The target was a CHY-type domain-containing protein, possibly just one domain of it. The site lay across its helices and loops, mixing aromatic and aliphatic side chains with polar and acidic ones.

Target sequence: MNEIYGETVDNESRCVHWHSPLDVIALKFRCCQRFYACYSCHELTGHTPQRYRLPSQEKVVMCGVCRTPMTFDQYAQLSCPNCSALFNPGCKIHYDMYFQMPN

Starting binder, a 124-residue nanobody: QVQLQESGGGLVQAGGSLRLSCAASEHLFGEYFAGWFRQAPGKEREFVAAIWVIIGYTYYADSVKGRFTISRDNAKRTQYLQMSSLKPEDTAVYYCAAAAPTSEDDKNQVELYWGQGTQVTVSS

A model of the two together, with the target as the first chain:
Amino acid sequence: MNEIYGETVDNESRCVHWHSPLDVIALKFRCCQRFYACYSCHELTGHTPQRYRLPSQEKVVMCGVCRTPMTFDQYAQLSCPNCSALFNPGCKIHYDMYFQMPN
Amino acid sequence: QVQLQESGGGLVQAGGSLRLSCAASEHLFGEYFAGWFRQAPGKEREFVAAIWVIIGYTYYADSVKGRFTISRDNAKRTQYLQMSSLKPEDTAVYYCAAAAPTSEDDKNQVELYWGQGTQVTVSS
């Protein structure tokens, strides 16, 4: 089962920074290849995060409800392709720090 | 309380075009997301198109790519869905959505606002 790192407050990836009902995703960080509940949870490690490009085939988002990894384009539909859990599109803020935009 | 209001729906012949508009009743401080979803009778709501505002990333469902275009007018607090080459399968209630912080002071509390829906009916 894929683990979720960070200061989580439940088993569905809600954390001390993001814990609204739909804040159930985790983010993969390239530096350590781990899923953290949010960008801020990863910042606590002191790692220097490396960005992912968009579009990407890499599964950088994970559903916290069923632990299924997915691509950002799959996440962008705001529901899990496996369990249909709904996602908050604004959750885990810092998209501009997490992604390297194509121009 | 912020409300989203769609307009521009109606009855149109297959192959026709419609432009949907969605206006916010008040400011959405720090808007992250602008999008359109649709729901046909007896089906789950499905994603149509969105703009992730902060990164400028636009994404379309495969079923509408090349036929629909999403856009925003920031000055008017309005988002649009231009629909072309409409098919009977596009018949649905269309909902706009937007996401923004619930207050300027608590940016980690984000609300996803939904419109009331506008009917689009495409006849064969």

All structures and binding effects here were computed, and none was measured in a laboratory. Numbering is sequential along each chain and follows no antibody scheme. Each candidate carried one binder mutation and was compared with the baseline, the best design up to that point.

The first candidate, N108G, removed a CDR3 side chain that hydrogen-bonded to the backbone of target His17 and lay against Trp18. The predicted call was little or no effect on binding, and the baseline stayed. Gly108 only grazed Trp18, while binder Ile55 picked up target Phe72. The lost bond probably contributed little, as is common when water can replace a polar partner.

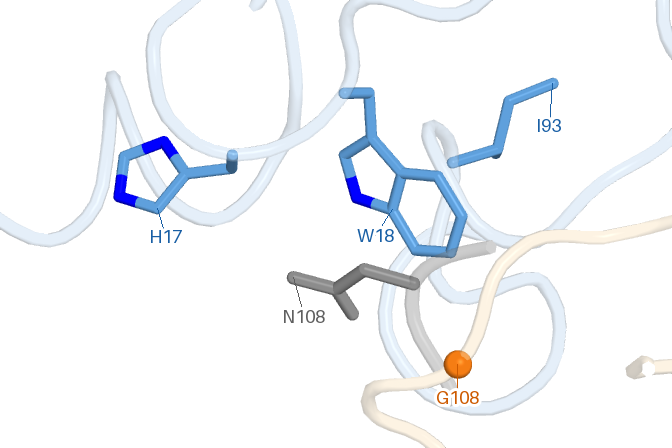
N108G near target His17, Trp18 and Ile93, with the old side chain gray, the new residue orange and target residues blue. Here and below, any dashes link polar atoms that lie close in one sampled model; the text goes by what most predictions agree on, which may be fewer bonds.

Y59F took the hydroxyl off a CDR2 tyrosine that rested on target Asp73. It appeared beneficial to predicted binding and entered the baseline. Phe59 kept Asp73 and added Ala76 and Gln77. Binder Ile55 and Tyr57 gained packing with target Phe72 and Asp73 respectively, though binder Leu112 lost Pro89. The hydroxyl had shown no hydrogen bond to the target, so removing it may have let the ring settle against the helix more easily.

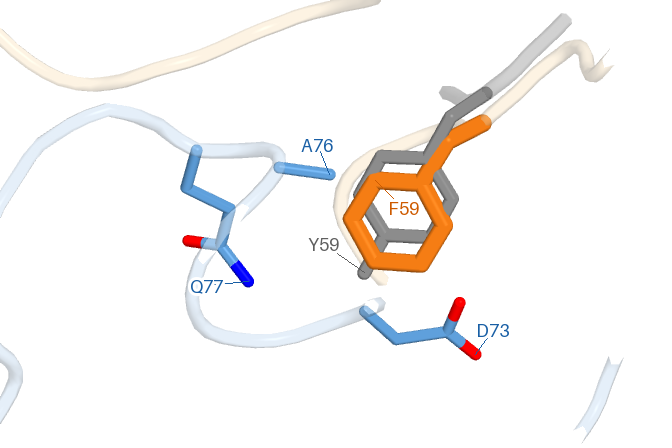
Y59F with target Asp73, Ala76 and Gln77.

W52F shrank a CDR2 ring that by then touched target Phe72, Tyr75, Ala76, Leu78, Pro89 and Tyr95. The predicted outcome was a gain of affinity, and the mutation was carried forward. Phe52 gave up Leu78 and Pro89 but held the rest. Binder Leu112 regained Pro89, while the packing just acquired by Ile55 and Tyr57 disappeared. The smaller ring probably fitted this aromatic pocket better, despite reaching less of the target.

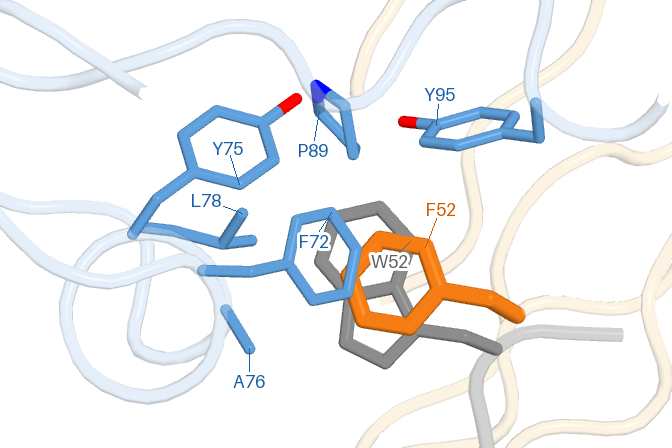
W52F among target Phe72, Tyr75, Ala76, Leu78, Pro89 and Tyr95.

I55N put an amide in place of the CDR2 isoleucine that sat against target Tyr95, Asp96 and Met101. Swapped into the baseline, it severely impaired predicted binding and was dropped. The complex could not be modelled with confidence, leaving no new contacts to interpret. Asparagine was plausibly too polar for the tyrosine ring and methionine.

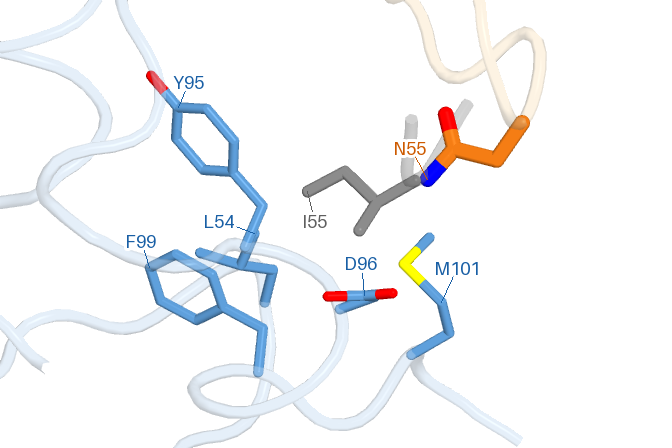
I55N laid onto the earlier design's pose, with target Leu54, Tyr95, Asp96, Phe99 and Met101.

I55Y offered a large aromatic side chain to the same patch of target Tyr95, Asp96 and Met101. The predicted call was greatly reduced binding, so Ile55 stayed. No reliable pose emerged here either. A long, rigid ring may not have fitted where the compact isoleucine did.

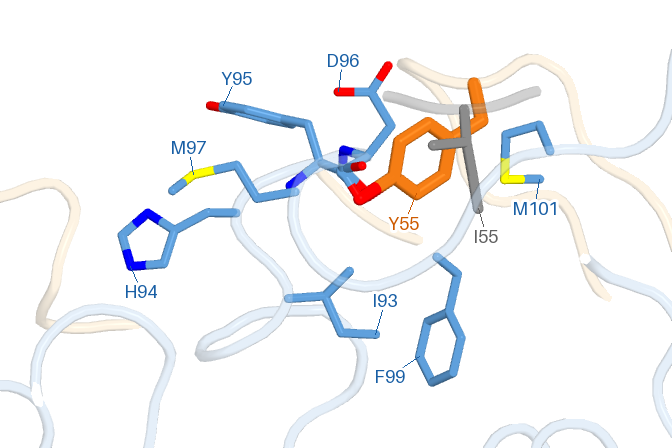
I55Y with target Ile93, His94, Tyr95, Asp96, Met97, Phe99 and Met101.

L112I moved the branch point of a CDR3 side chain that touched target Leu78 and Pro89. It appeared detrimental to predicted binding and was not kept. Ile112 retained Pro89 but lost Leu78. Leucine branches farther from the backbone, which likely helped it span both hydrophobic partners.

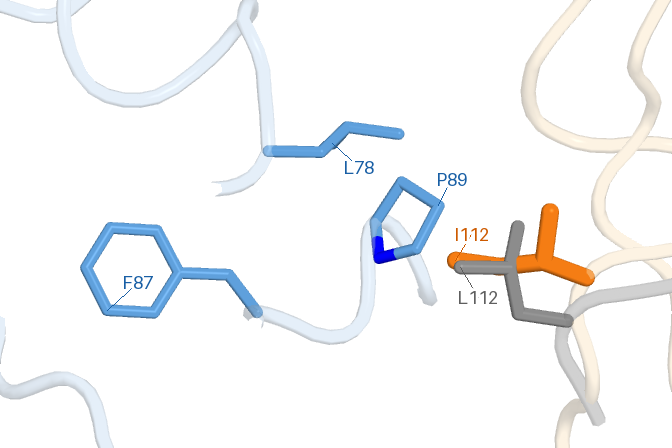
L112I beside target Leu78, Phe87 and Pro89.

F33Y added a hydroxyl to the CDR1 ring that also lay against target Leu78 and Pro89. The predicted outcome was higher affinity, and Tyr33 joined Phe52 and Phe59 in the baseline. It preserved that packing and formed a hydrogen bond to the backbone of target Ala76. Unlike the hydroxyl removed at binder position 59, this one had a partner on the target, which probably repaid the cost of shedding water.

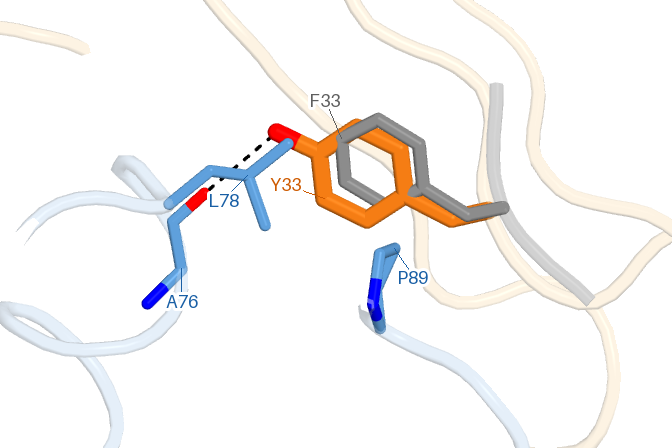
F33Y with target Ala76, Leu78 and Pro89.

V110D introduced a negative charge in CDR3, where valine touched target Trp18, Asn88 and Gly90 and used its backbone to hydrogen-bond to Asn88. In the model, the change sharply impaired binding, and it was discarded. Asp110 kept Trp18 and bonded to the backbone of Cys91, but lost Asn88 and Gly90 and came close to target Asp23. Binder Phe52 and Ile55 also lost some packing, while Tyr32 and Tyr57 gained some. Repulsion from Asp23 likely compounded the loss of the valine's fit.

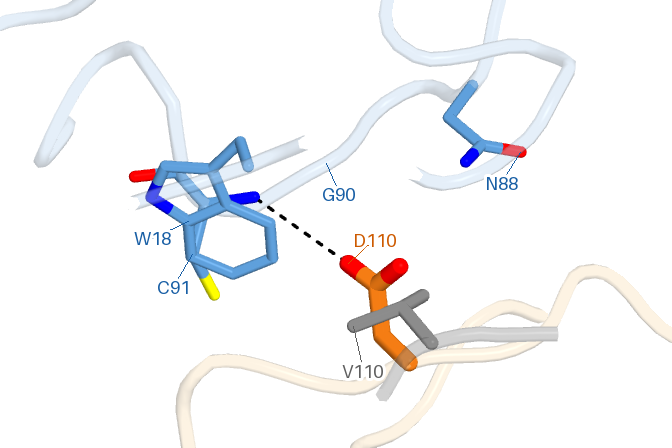
V110D with target Trp18, Asn88, Gly90 and Cys91.

V110Y replaced the same valine, nestled among target Trp18, Asn88 and Gly90, with an uncharged ring. The predicted call was weaker binding, and the baseline was unchanged. Tyr110 touched the same residues and hydrogen-bonded to target Asp23, but the backbone bond to Asn88 was gone. Accommodating the ring may have shifted the loop at a cost the new bond could not cover.

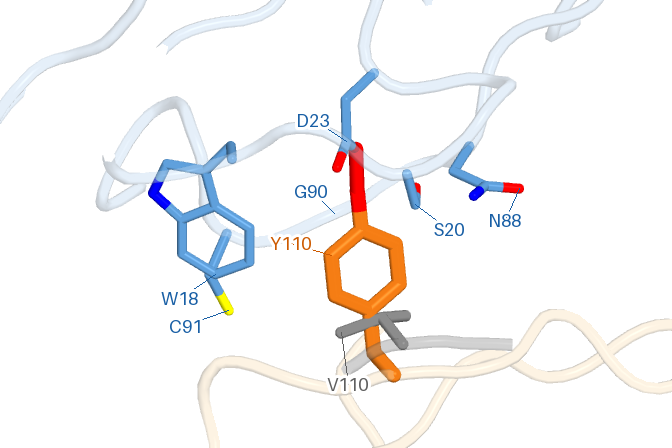
V110Y with target Trp18, Ser20, Asp23, Asn88, Gly90 and Cys91.

Y57W enlarged a CDR2 residue that lay against target Leu54 and Phe72 and hydrogen-bonded to Asp73. It appeared highly detrimental to predicted binding and was rejected. Trp57 left those partners for target Tyr95, Phe99 and Met101. Binder Phe59 shifted from Gln77 toward Phe72 and Ala76, binder Ile54 lost Asp96, and Val110 lost Trp18. The indole apparently could not take over the tyrosine's place and disturbed the wider interface.

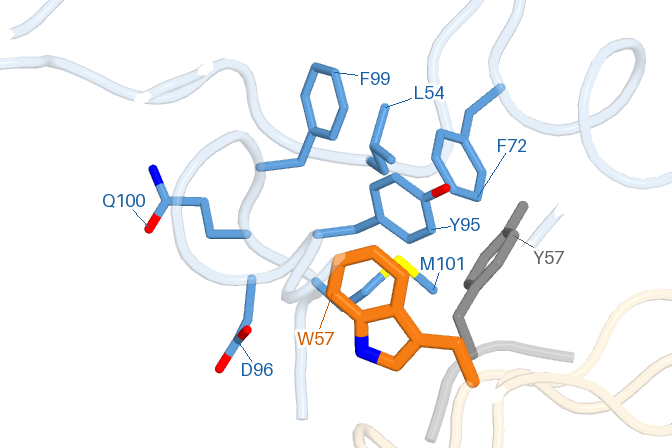
Y57W with target Leu54, Phe72, Tyr95, Asp96, Phe99, Gln100 and Met101.

Y57E exchanged that tyrosine, with its contacts to target Leu54, Phe72 and Asp73, for an acid. The predicted outcome was a large loss of affinity, so it was set aside. Its placement on the target was uncertain. Glutamate would have removed the aromatic packing and could have been repelled by Asp73.

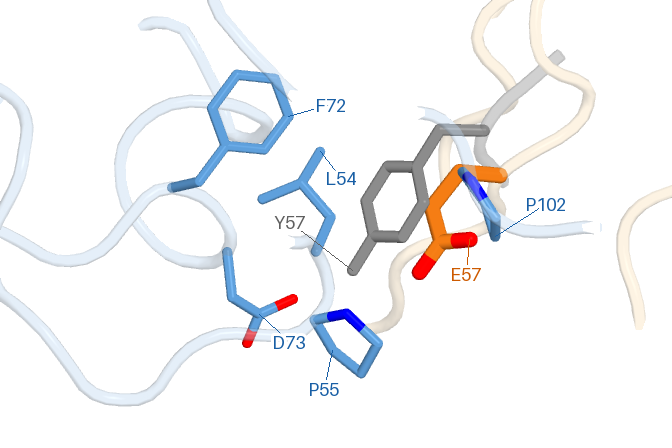
Y57E with target Leu54, Pro55, Phe72, Asp73 and Pro102.

Y57R placed a positive charge where the tyrosine met target Leu54, Phe72 and Asp73. Introduced into the baseline, it badly impaired predicted binding, and Tyr57 remained. Again there was no dependable model of the complex. Arginine could in principle have paired with Asp73, so charge repulsion alone could not explain this position. Taken together, its variants suggested a need for tyrosine's particular combination of ring and hydroxyl.

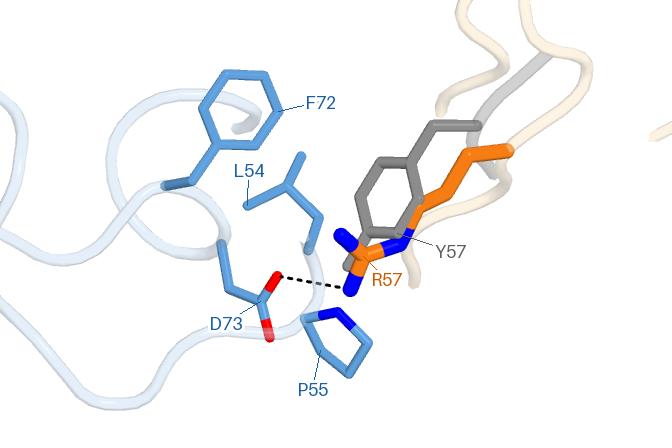
Y57R with target Leu54, Pro55, Phe72 and Asp73.

F52W restored the original tryptophan where phenylalanine touched target Phe72, Tyr75, Ala76 and Tyr95. The predicted call was much weaker binding, and Phe52 was retained. Trp52 kept those partners and added Pro89, and binder Tyr57 gained packing with Asp73, so the contacts did not explain the drop. Its direction agreed with the earlier W52F result. Binder Tyr33, now bonded to target Ala76, may have left even less room for an indole.

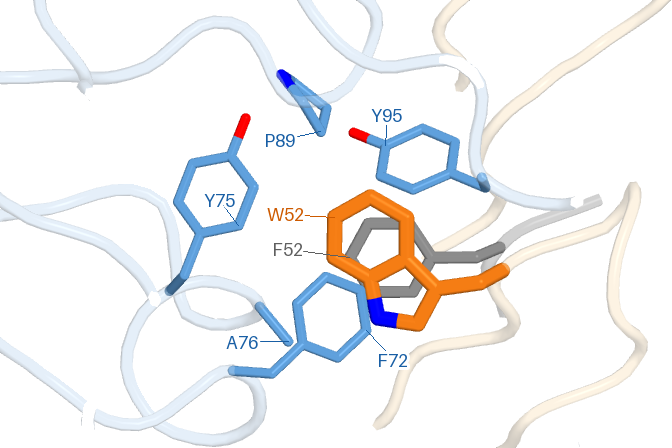
F52W with target Phe72, Tyr75, Ala76, Pro89 and Tyr95.

I55H set an imidazole in place of the isoleucine facing target Tyr95, Asp96 and Met101. It appeared very damaging to predicted binding and was not adopted. The modelling settled on no trustworthy arrangement. A flat, polar ring was probably a poor substitute for a branched hydrocarbon, even with Asp96 available as a partner.

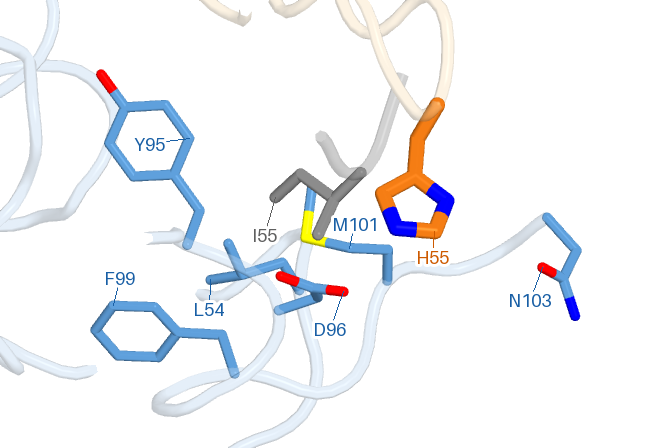
I55H with target Leu54, Tyr95, Asp96, Phe99, Met101 and Asn103.

I55K brought a long, basic side chain to the isoleucine's spot by target Tyr95, Asp96 and Met101. The predicted outcome was a steep fall in affinity, and the baseline stood. This candidate also lacked a credible pose. Any attraction to Asp96 presumably failed to offset placing a charge on a largely nonpolar patch.

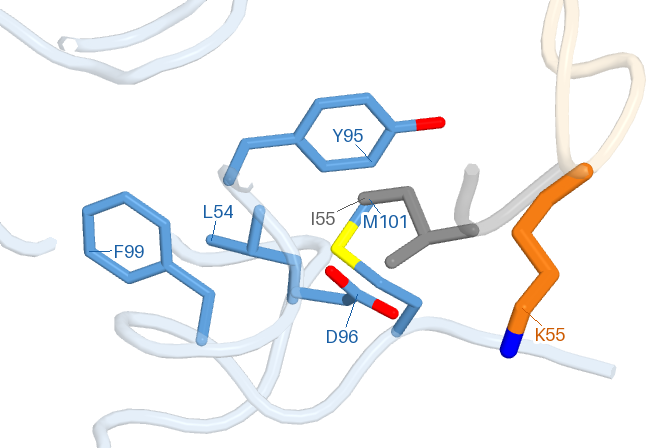
I55K with target Leu54, Tyr95, Asp96, Phe99 and Met101.

I55L kept the size and hydrophobicity of the side chain touching target Tyr95, Asp96 and Met101, altering only its branching. Swapped in, it strongly impaired modelled binding and was dropped. Leu55 held the same partners and added Phe99, so the contacts offered no explanation. Hydrophobicity alone was evidently insufficient. All the substitutions here were consistent with a need for isoleucine's shape, whose branch next to the backbone may have helped set the loop.

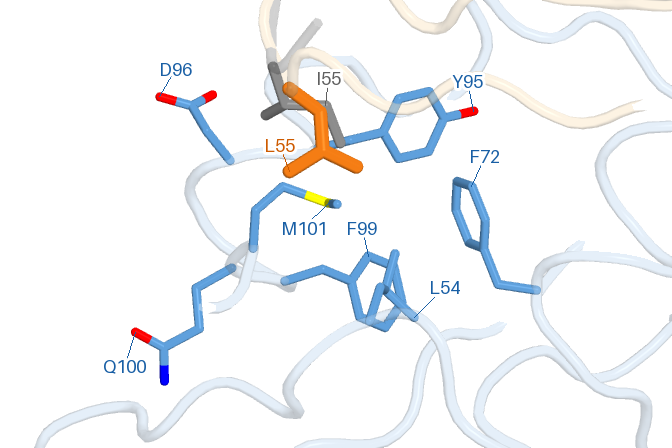
I55L with target Leu54, Phe72, Tyr95, Asp96, Phe99, Gln100 and Met101.

I54L made the same exchange at the neighbouring CDR2 position, where isoleucine touched target Asp96. The predicted call was essentially unchanged binding, so Ile54 stayed. The new leucine lost Asp96 and only brushed target Cys91 and Tyr95. A hydrocarbon resting against an acidic residue had probably been worth little.

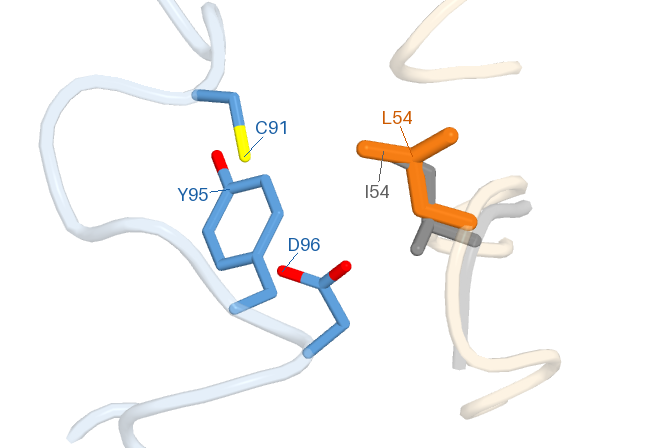
I54L with target Cys91, Tyr95 and Asp96.

F52L removed the aromatic ring from the pocket of target Phe72, Tyr75, Ala76 and Tyr95. It appeared severely detrimental to predicted binding and was not kept. Leu52 reached only Phe72 and Tyr95, and binder Tyr57 lost both Phe72 and its hydrogen bond to Asp73. Binder Phe59 traded Gln77 for Ala76, and Val110 gained Cys91. Leucine likely underfilled the pocket and unsettled its neighbours, whereas tryptophan may have crowded it.

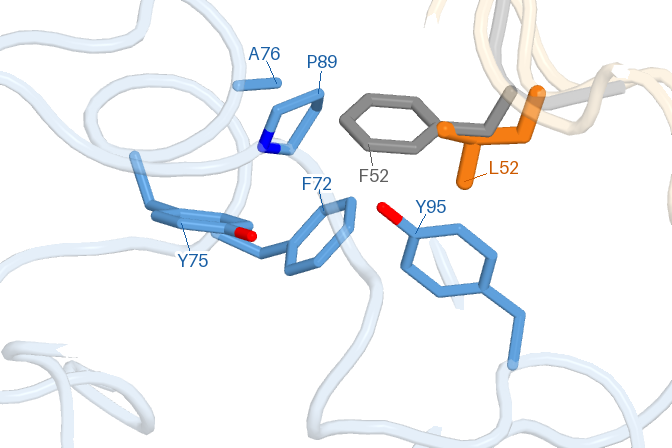
F52L with target Phe72, Tyr75, Ala76, Pro89 and Tyr95.

V110H put a polar ring in place of the valine that touched target Trp18 and Gly90 and was backbone-bonded to Asn88. The predicted outcome was lower affinity, and Val110 stayed. His110 lay against Trp18 and Asn88 and hydrogen-bonded to Asp23 and Asn88, while binder Tyr32 gained Pro89. However, the Gly90 contact and the original backbone bond were lost. Every replacement here gave up that bond, suggesting that it mattered more than the polar contacts gained.

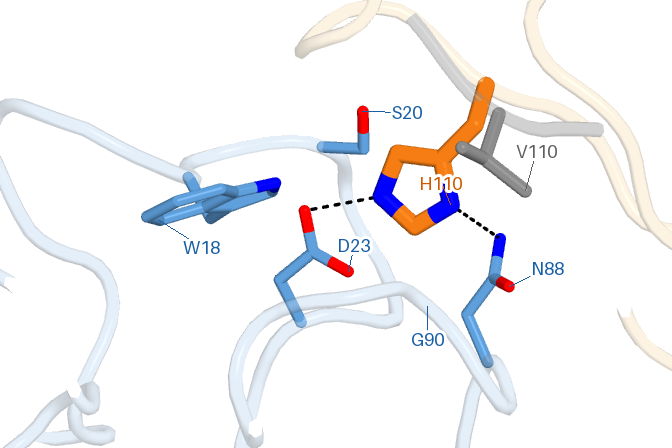
V110H with target Trp18, Ser20, Asp23, Asn88 and Gly90.

The best design overall carried F33Y, W52F and Y59F. It was predicted to bind far better than the starting nanobody, although its modelled interface was only moderately confident.

Final sequence: QVQLQESGGGLVQAGGSLRLSCAASEHLFGEYYAGWFRQAPGKEREFVAAIFVIIGYTFYADSVKGRFTISRDNAKRTQYLQMSSLKPEDTAVYYCAAAAPTSEDDKNQVELYWGQGTQVTVSS

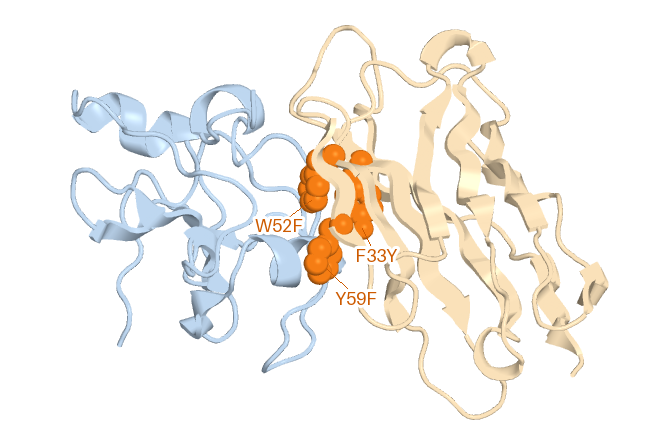
The whole final complex, with the target pale blue, the binder pale orange and side chains that differ from the start as orange spheres.

For this target, the predictions favored a closely fitted, largely aromatic CDR2. Binder position 52 did best with phenylalanine among target Phe72, Tyr75, Ala76 and Tyr95. Position 57 called for tyrosine, covering target Leu54 and Phe72 while bonding to Asp73, and position 55 for isoleucine against Tyr95 and Met101. Phenylalanine was preferred to tyrosine at position 59, beside target Asp73 and Gln77.

Outside CDR2, the predictions favored tyrosine at binder position 33, bonded to the backbone of target Ala76, and leucine at 112, with both covering target Leu78 and Pro89. A compact valine at 110 preserved the backbone bond to target Asn88. Binder positions 54 and 108 tolerated the one change tried at each. Framework Phe37 and Phe47, along with binder Tyr32 and Ala99, also touched the target but were not varied.

The predictions argued against charges at binder positions 55 and 57, tryptophan at 52 or 57, and an acid or a ring at 110 near target Asp23. Even exchanging leucine and isoleucine was costly at 55 and 112. Overall, they favored side-chain shape and a well-placed hydrogen bond over extra bulk or additional contacts.